A minibinder against an Actinoplanes immunity protein

The starting design is a helical minibinder of 91 residues, set against immunity protein 63 of a polymorphic toxin system from Actinoplanes.

The target sequence, which may be one domain of the protein: MAIDYRLTIGGATLIDDVAARAFPEPAERPAGTASLASADLSERYGFAVSLYTDRNGYLEAEADDGMWEWEPAEFVSMMFRVEKTVAGNRAVIPMLIAVRRLLDSGPEDVALDLNGSWLLLTRIAGTLTRYKQAAWWARYPSADRIIHAG

The starting binder: NEKEREQDQEELYILTVMFIFAMRNAKRAKDRIIKFKEEVKTGEAAKKGFSTEEEQKEQLEKLIEKLIFRKEAVKEDEEKLIKLIKKIAAK

Structure prediction before any mutation:
């Protein structure tokens, strides 16, 4: 069974724009159609990545104080699929770098969850919040240099 | 062609994961209803601010509405998945 980190990006931003922002090197960039793009970066980064776009989104994930819900009218989902045999920080750090590029290059609301279960990060109306500090972020000390809450 | 098959398989994976998440969300919504009914029976709901029968009914109605919405999301995700499977099988 794989570990899936899902970044949901609210709004009507095109898949090609999301892909180019997250992976500026063309050789790494997910490619496909207007509704689905993918790249197998397992050898380079320890994950495969897929982008999918749809309407009428719904997310639910456990935050620190209970369940967090979000219903973006349109969204792009960027799914990072990590095999369980991959060392945890090998895939997490490049993933967070790609997430940081997205955060820095546009204004969209975002949410990052682990397996659709734990909420790890949101940016809502410009406010960046991290969740599961002790349970998740503390396991990856290098992540604080990439994305910190505030 | 082979590129199209790879894209179909990746879409199948994504839709499957999203369907599984929707199913889990519906199960959580159902479990919240069960838990709240137990909390009403034990008096714990009153400690959480649902002190009157009317407040308890209103909260239960909210929880049921959320379950209905989650079941609708499961149905939508299942329909997308079935449509893709049929598309792949027709090739």
């Amino acid at each position: 069974m794989a570990i899936d980190y899902r970044l949901t990006i609210g709004g009507a931003t095109l898949i090609d724009d999301v892909a180019a922002r997250a992976f500026p090197e063309p050789a790494e960039r997910p490619a496909g159609t207007a509704s689905l793009a993918s790249a197998d970066l397992s050898e380079r980064y320890g994950f495969a990545v897929s982008l999918y776009t749809d309407r009428n989104g719904y997310l639910e994930a456990e935050a620190d104080d209970g369940m967090w819900e979000w219903e973006p009218a349109e969204f792009v989902s960027m799914m990072f699929r990590v095999e369980k045999t991959v060392a945890g920080n090998r895939a997490v750090i490049p993933m967070l770098i790609a997430v940081r590029r997205l955060l820095d290059s546009g204004p969209e609301d975002v949410a990052l969850d682990l397996n659709g279960s734990w909420l790890l990060l949101t940016r809502i109306a410009g406010t960046l919040t991290r969740y599961k500090q002790a349970a998740w972020w503390a396991r990856y000390p290098s992540a604080d240099r990439i994305i910190h809450a505030g | 062609n082979e590129k199209e098959r790879e894209q179909d398989q990746e879409e199948l994976y994504i839709l499957t994961v999203m369907f599984i998440f929707a199913m889990r969300n519906a199960k959580r919504a159902k479990d919240r209803i069960i838990k709240f009914k137990e909390e009403v029976k034990t008096g714990e709901a009153a400690k959480k601010g649902f002190s009157t029968e009317e407040e308890q009914k209103e909260q239960l109605e909210k929880l049921i509405e959320k379950l209905i919405f989650r079941k609708e999301a499961v149905k939508e995700d299942e329909e997308k998945l079935i449509k893709l499977i049929k598309k792949i099988a027709a090739k």

Every structure and outcome here is a computer prediction, with binding judged by how a model scores the interface and nothing measured.

The binder's first helix lies across the target's strands. Its Ile14, Val17 and Met18 cover a largely nonpolar patch formed by target Tyr52, Phe75 and Met79, while its Glu10 and Tyr13 meet target Arg81 and Asp4. Farther along, binder Phe21 and Arg24 reach the target loop containing Asn115. The third helix presents Lys66, Arg70 and Lys80 to acidic target side chains. Each mutant carries one replacement and is compared with the baseline, the best design up to that point.

Glutamate in place of Arg70, on the binder's third helix, is predicted to be very harmful. The arginine rests against target Tyr58, hydrogen-bonds to it, and forms salt bridges with target Glu60 and Glu69. The mutant cannot be placed reliably on the target, plausibly because a negative charge now faces those carboxylates.

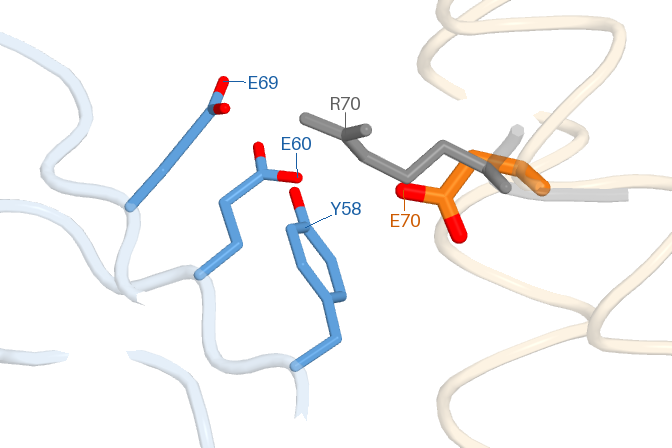
Glutamate (orange) in place of binder Arg70 (gray), overlaid on the earlier pose, with target Tyr58, Glu60 and Glu69 in blue. The close-ups each come from a single predicted structure, whose polar contacts are dashed; the text follows the consensus of the predictions, so the two can differ.

With asparagine in place of Arg70, the design is also predicted to bind far worse. Again no dependable pose emerges. Since asparagine is neutral, repulsion cannot be the whole explanation, and the loss of arginine's charge and reach seems damaging in itself. The starting design remains the baseline.

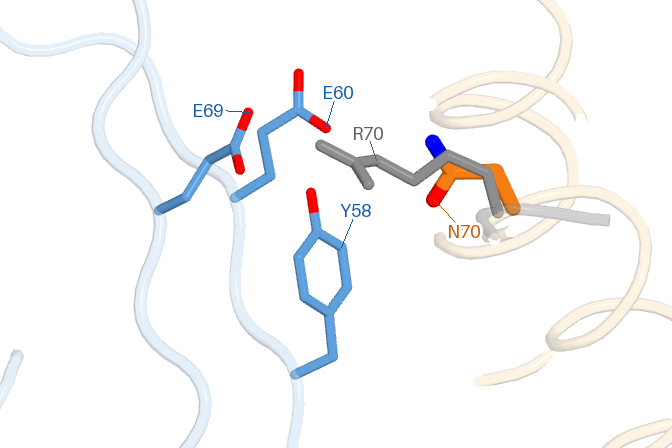
Asparagine in place of binder Arg70, overlaid on the earlier pose beside target Tyr58, Glu60 and Glu69.

Tyrosine in place of Phe21, on the first helix, has a positive predicted effect. The ring still lies against target Arg6, Asn115 and Gly116, and the side chain now hydrogen-bonds to the backbone of Asn115 and Gly116. The added hydroxyl appears to satisfy polar groups in this loop at no cost in packing. This mutant becomes the baseline.

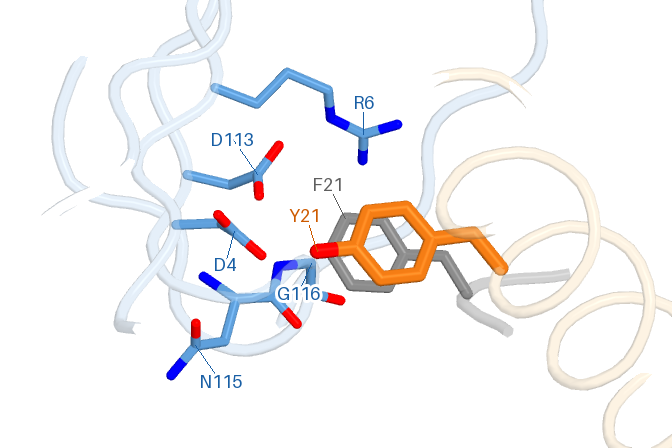
Tyrosine in place of binder Phe21, with target Arg6, Asn115 and Gly116.

Lysine in place of Phe69, on the binder's third helix, is superior by the score. The phenylalanine leans on target Tyr58, whereas the lysine only grazes target Glu71; elsewhere, binder Asn25 gains contact with target Glu60. So light a touch explains little, though a positive charge may suit this acidic region better than a nonpolar ring does. The lysine is carried forward with Tyr21.

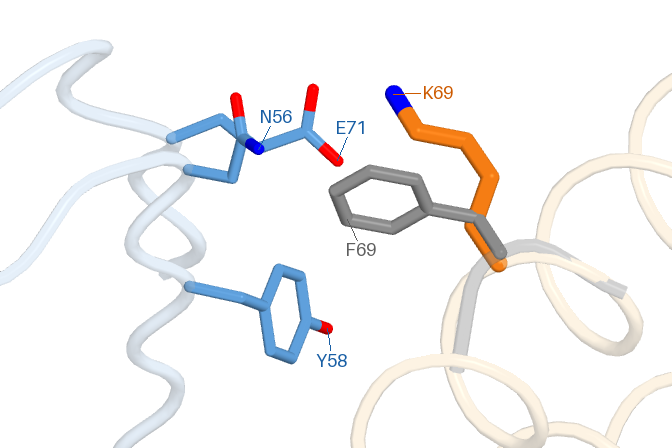
Lysine in place of binder Phe69, with target Asn56, Tyr58 and Glu71.

Isoleucine in place of Leu15, on the first helix, is predicted to be harmless but brings no gain. Leucine's marginal contact with target Tyr52 disappears, as does the contact of binder Asn25 with target Glu60. Neither seems to contribute much, and leucine stays.

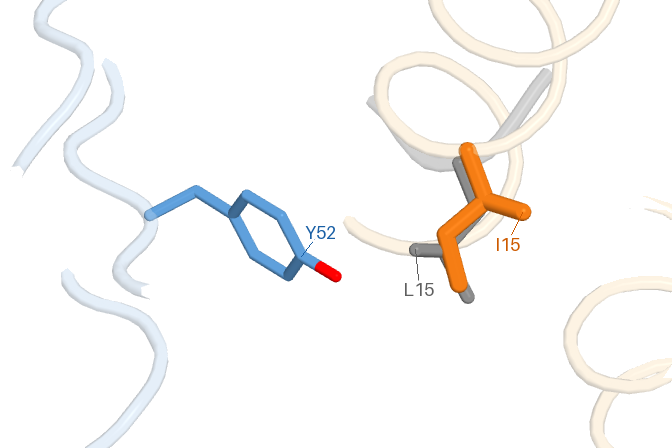
Isoleucine in place of binder Leu15, with target Tyr52.

Tyrosine in place of Arg24, on the same helix, leaves predicted binding about the same. Arginine donates hydrogen bonds to the backbone of target Asn115 and Gly116, while tyrosine finds no lasting partner, and binder Asn25 again leaves target Glu60. The contacts do not explain why these losses are tolerated. The baseline keeps arginine.

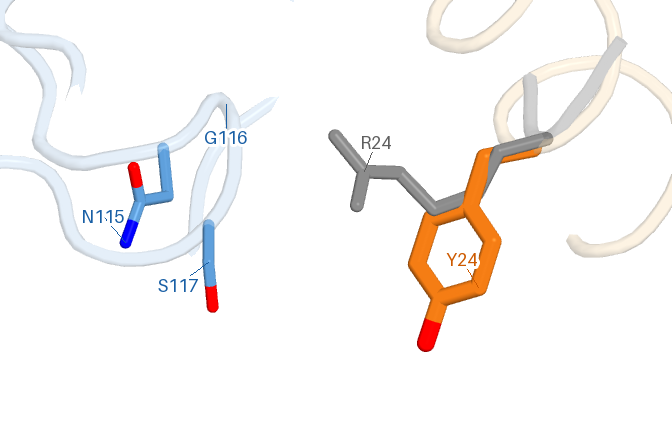
Tyrosine in place of binder Arg24, with target Asn115, Gly116 and Ser117.

Near the start of the first helix, asparagine in place of Gln7 has a neutral predicted effect. Glutamine brushes target Ala31, Gly32, Thr33 and Leu36, and the shorter amide settles against Leu36 alone. Exchanging one polar amide for another apparently changes little, and the replacement is not kept.

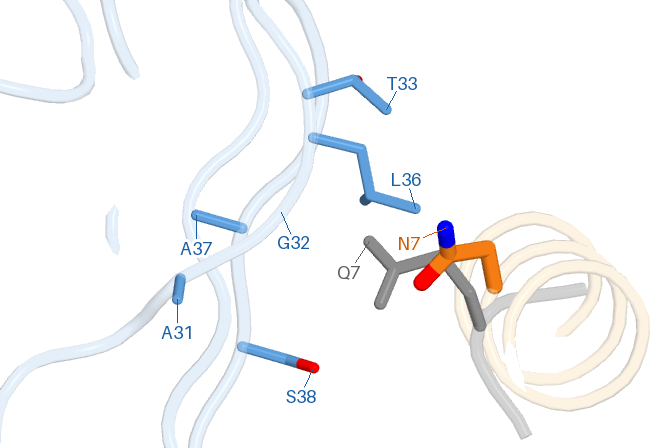
Asparagine in place of binder Gln7, with target Ala31, Gly32, Thr33 and Leu36.

Leucine in place of Gln7 is predicted to be helpful. Where glutamine makes only glancing contact, leucine fits against target Gly32, Leu36 and Ala37, at the junction of a loop and a strand. This largely nonpolar surface probably rewards a hydrocarbon side chain, which sheds water more cheaply than either amide. Leu7 joins the baseline.

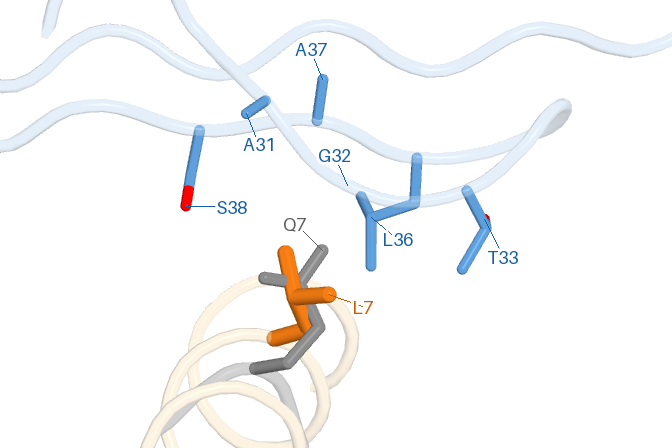
Leucine in place of binder Gln7, with target Gly32, Leu36 and Ala37.

Tyrosine in place of Asp77, on the third helix, is about level with the baseline by the score. The aspartate has no consistent contact with the target, and the larger ring just reaches target Tyr52, Asp54 and Phe75. Meanwhile binder Met18 and Asn25 lose their packing against target Tyr52 and Glu60, respectively. Small gains and losses may cancel, and aspartate is retained.

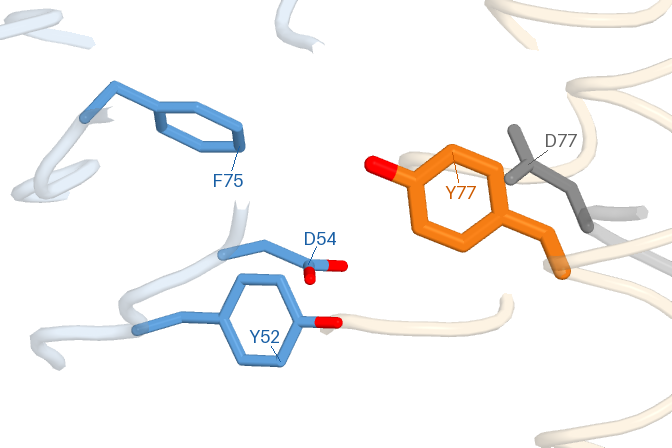
Tyrosine in place of binder Asp77, with target Tyr52, Asp54 and Phe75.

A mutant with methionine in place of Tyr13, on the first helix, is predicted to bind worse. Tyrosine lies against target Asp4, Met79 and Arg81 and hydrogen-bonds to Asp4. Methionine keeps the packing with Met79 and Arg81 but has no hydroxyl to offer the aspartate. The salt bridge from binder Glu10 to target Arg81 also goes, suggesting that the ring helps hold that arginine in position. Tyrosine stays.

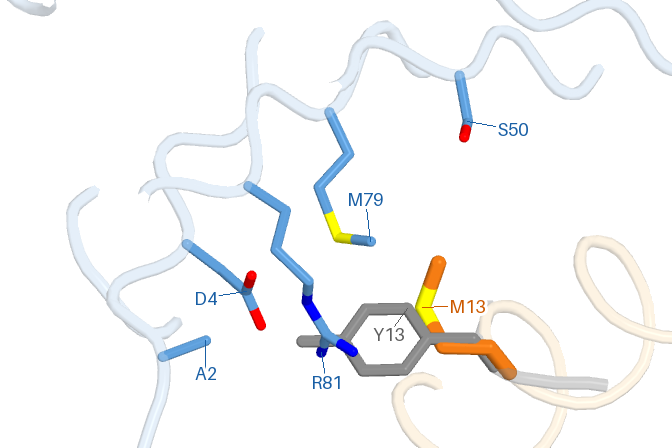
Methionine in place of binder Tyr13, with target Asp4, Met79 and Arg81.

At the next position, valine in place of Ile14 is predicted to be harmless. Isoleucine touches target Ser50 and Tyr52; valine, one carbon smaller, reaches only Tyr52. A branched nonpolar group against that ring may be sufficient, but with no advantage to valine the baseline is unchanged.

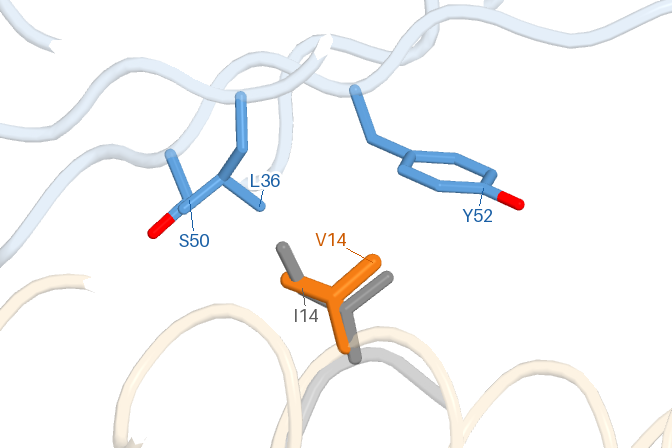
Valine in place of binder Ile14, with target Leu36, Ser50 and Tyr52.

For phenylalanine in place of Arg70, the predicted effect is strongly negative. In the current baseline, the arginine lies against target Tyr58 and pairs with target Glu71. Phenylalanine preserves the Tyr58 contact but cannot form the salt bridge, and binder Asn25 slips from target Glu60. Taken with the glutamate and asparagine mutants, this suggests that the position needs a positive charge for which packing cannot substitute. Arginine is kept.

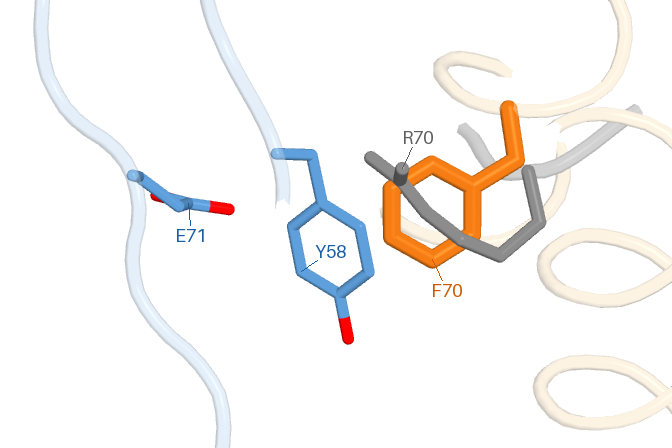
Phenylalanine in place of binder Arg70, with target Tyr58 and Glu71.

Lysine in place of Glu10, on the first helix, is inferior by the score and is set aside. Both side chains touch target Ser38, but only glutamate hydrogen-bonds to target Ser50 and forms a salt bridge with target Arg81. Reversing the charge probably turns attraction to that arginine into repulsion, so the value of a basic residue depends on which part of the target it faces.

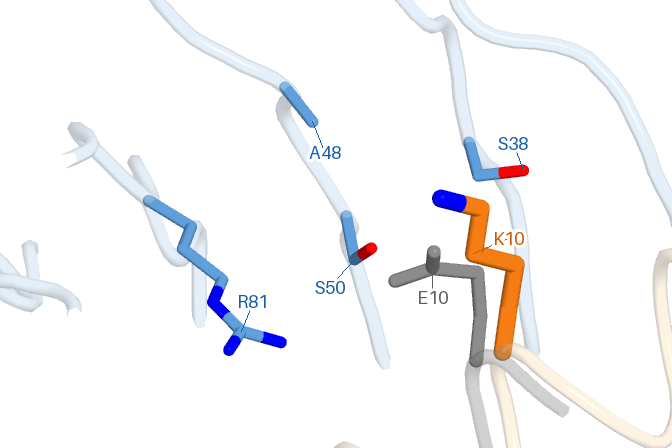
Lysine in place of binder Glu10, with target Ser38, Ser50 and Arg81.

Arginine in place of Lys3 makes no appreciable difference to predicted binding. Lysine hydrogen-bonds to the backbone of target Ser38, and arginine also reaches that of target Ala31. Here at the tip of the first helix, competition from water may offset the added bond. Lysine remains.

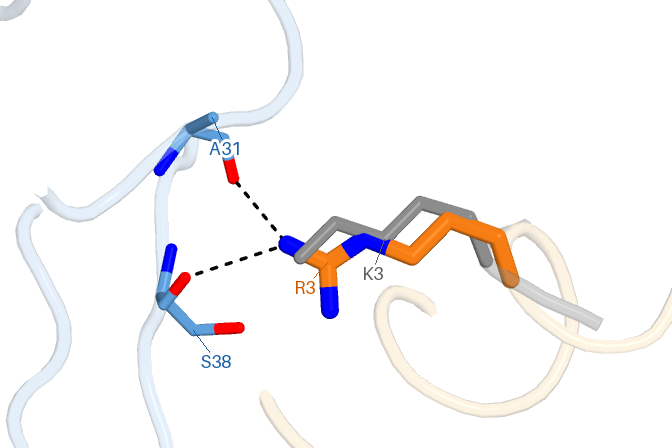
Arginine in place of binder Lys3, with target Ala31 and Ser38.

Lysine in place of Arg24 is predicted to be harmful and is not adopted. It keeps the hydrogen bond to the backbone of target Asn115 but loses that to Gly116, and binder Arg28 takes over from Asn25 in packing against target Glu60. Since tyrosine is tolerated here without any such bonds, the missing one is an unlikely sole cause. The lysine mutant also loses the bond from binder Tyr21 to target Asn115, so the cost may lie in disturbing a neighbour.

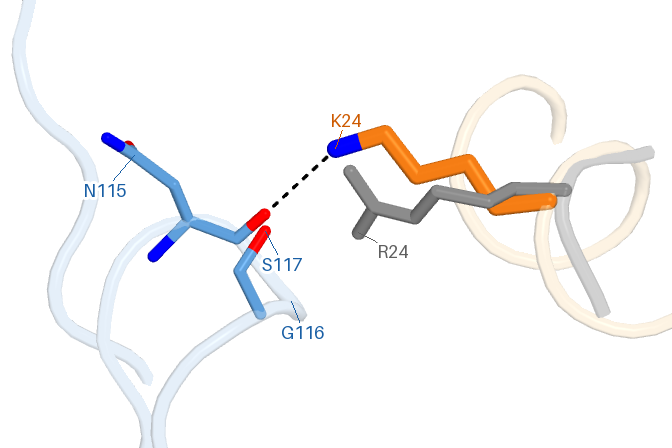
Lysine in place of binder Arg24, with target Asn115, Gly116 and Ser117.

With glutamine in place of Tyr21, the design is predicted to bind worse. Glutamine hydrogen-bonds to target Arg6 but gives up the ring's packing and the backbone bonds to target Asn115 and Gly116. Binder Glu10, Ile14 and Asn25 also lose packing contacts, although binder Arg28 gains one with target Glu60. Polarity alone seems insufficient: of the side chains compared here, only tyrosine offers both a ring and a hydrogen-bonding group, and it stays.

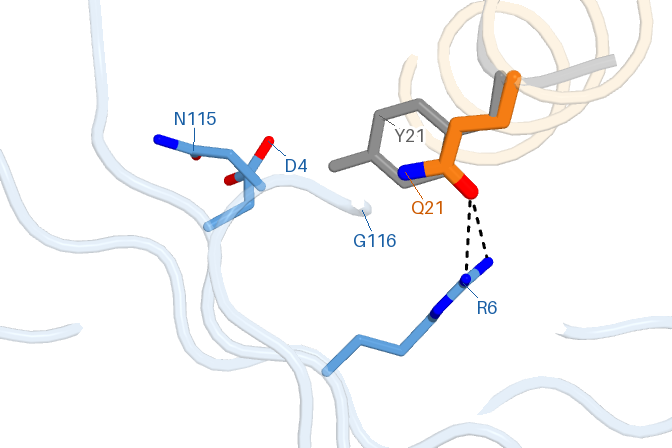
Glutamine in place of binder Tyr21, with target Asp4, Arg6, Asn115 and Gly116.

The best design overall has leucine in place of Gln7, tyrosine in place of Phe21 and lysine in place of Phe69. It is predicted to bind far better than the starting design, and its interface is modelled with confidence. In that model binder Lys69 forms a salt bridge with target Glu71, a firmer contact than it makes when first introduced.

Its sequence: NEKERELDQEELYILTVMFIYAMRNAKRAKDRIIKFKEEVKTGEAAKKGFSTEEEQKEQLEKLIEKLIKRKEAVKEDEEKLIKLIKKIAAK

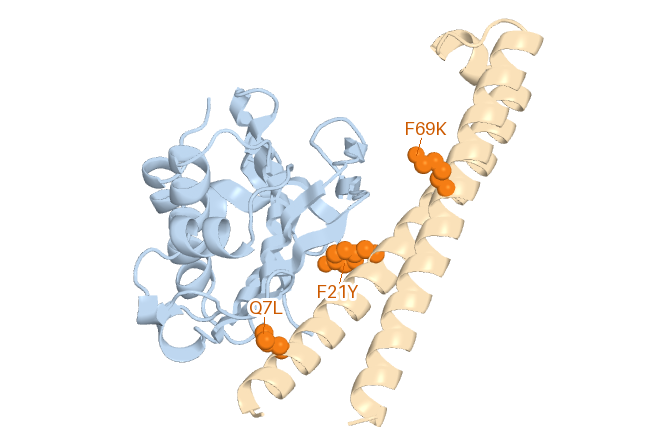
The whole final complex, with the target pale blue, the binder pale orange and the side chains that differ from the start as orange spheres.

The predictions favor a binder whose charges follow those of the target locally. Arg70 is the most sensitive binder position examined, and it belongs with Lys69 opposite the acidic region around target Tyr58 and Glu71. Binder Arg28, Arg32, Lys66 and Lys80 also form salt bridges, though no mutant tests them. Opposite target Arg81 the preference reverses, and glutamate is favored over lysine at binder position 10. Along the first helix, the predictions favor tyrosines at 13 and 21, which combine packing with hydrogen bonding, and a nonpolar leucine at 7 against target Leu36.

Binder positions 3, 14, 15 and 77 tolerate the replacements tried, without predicted benefit. The changes to avoid are an acidic or neutral residue at 70, a positive charge at 10, loss of the ring and its hydroxyl at 13 or 21, and lysine at 24, however conservative that exchange appears.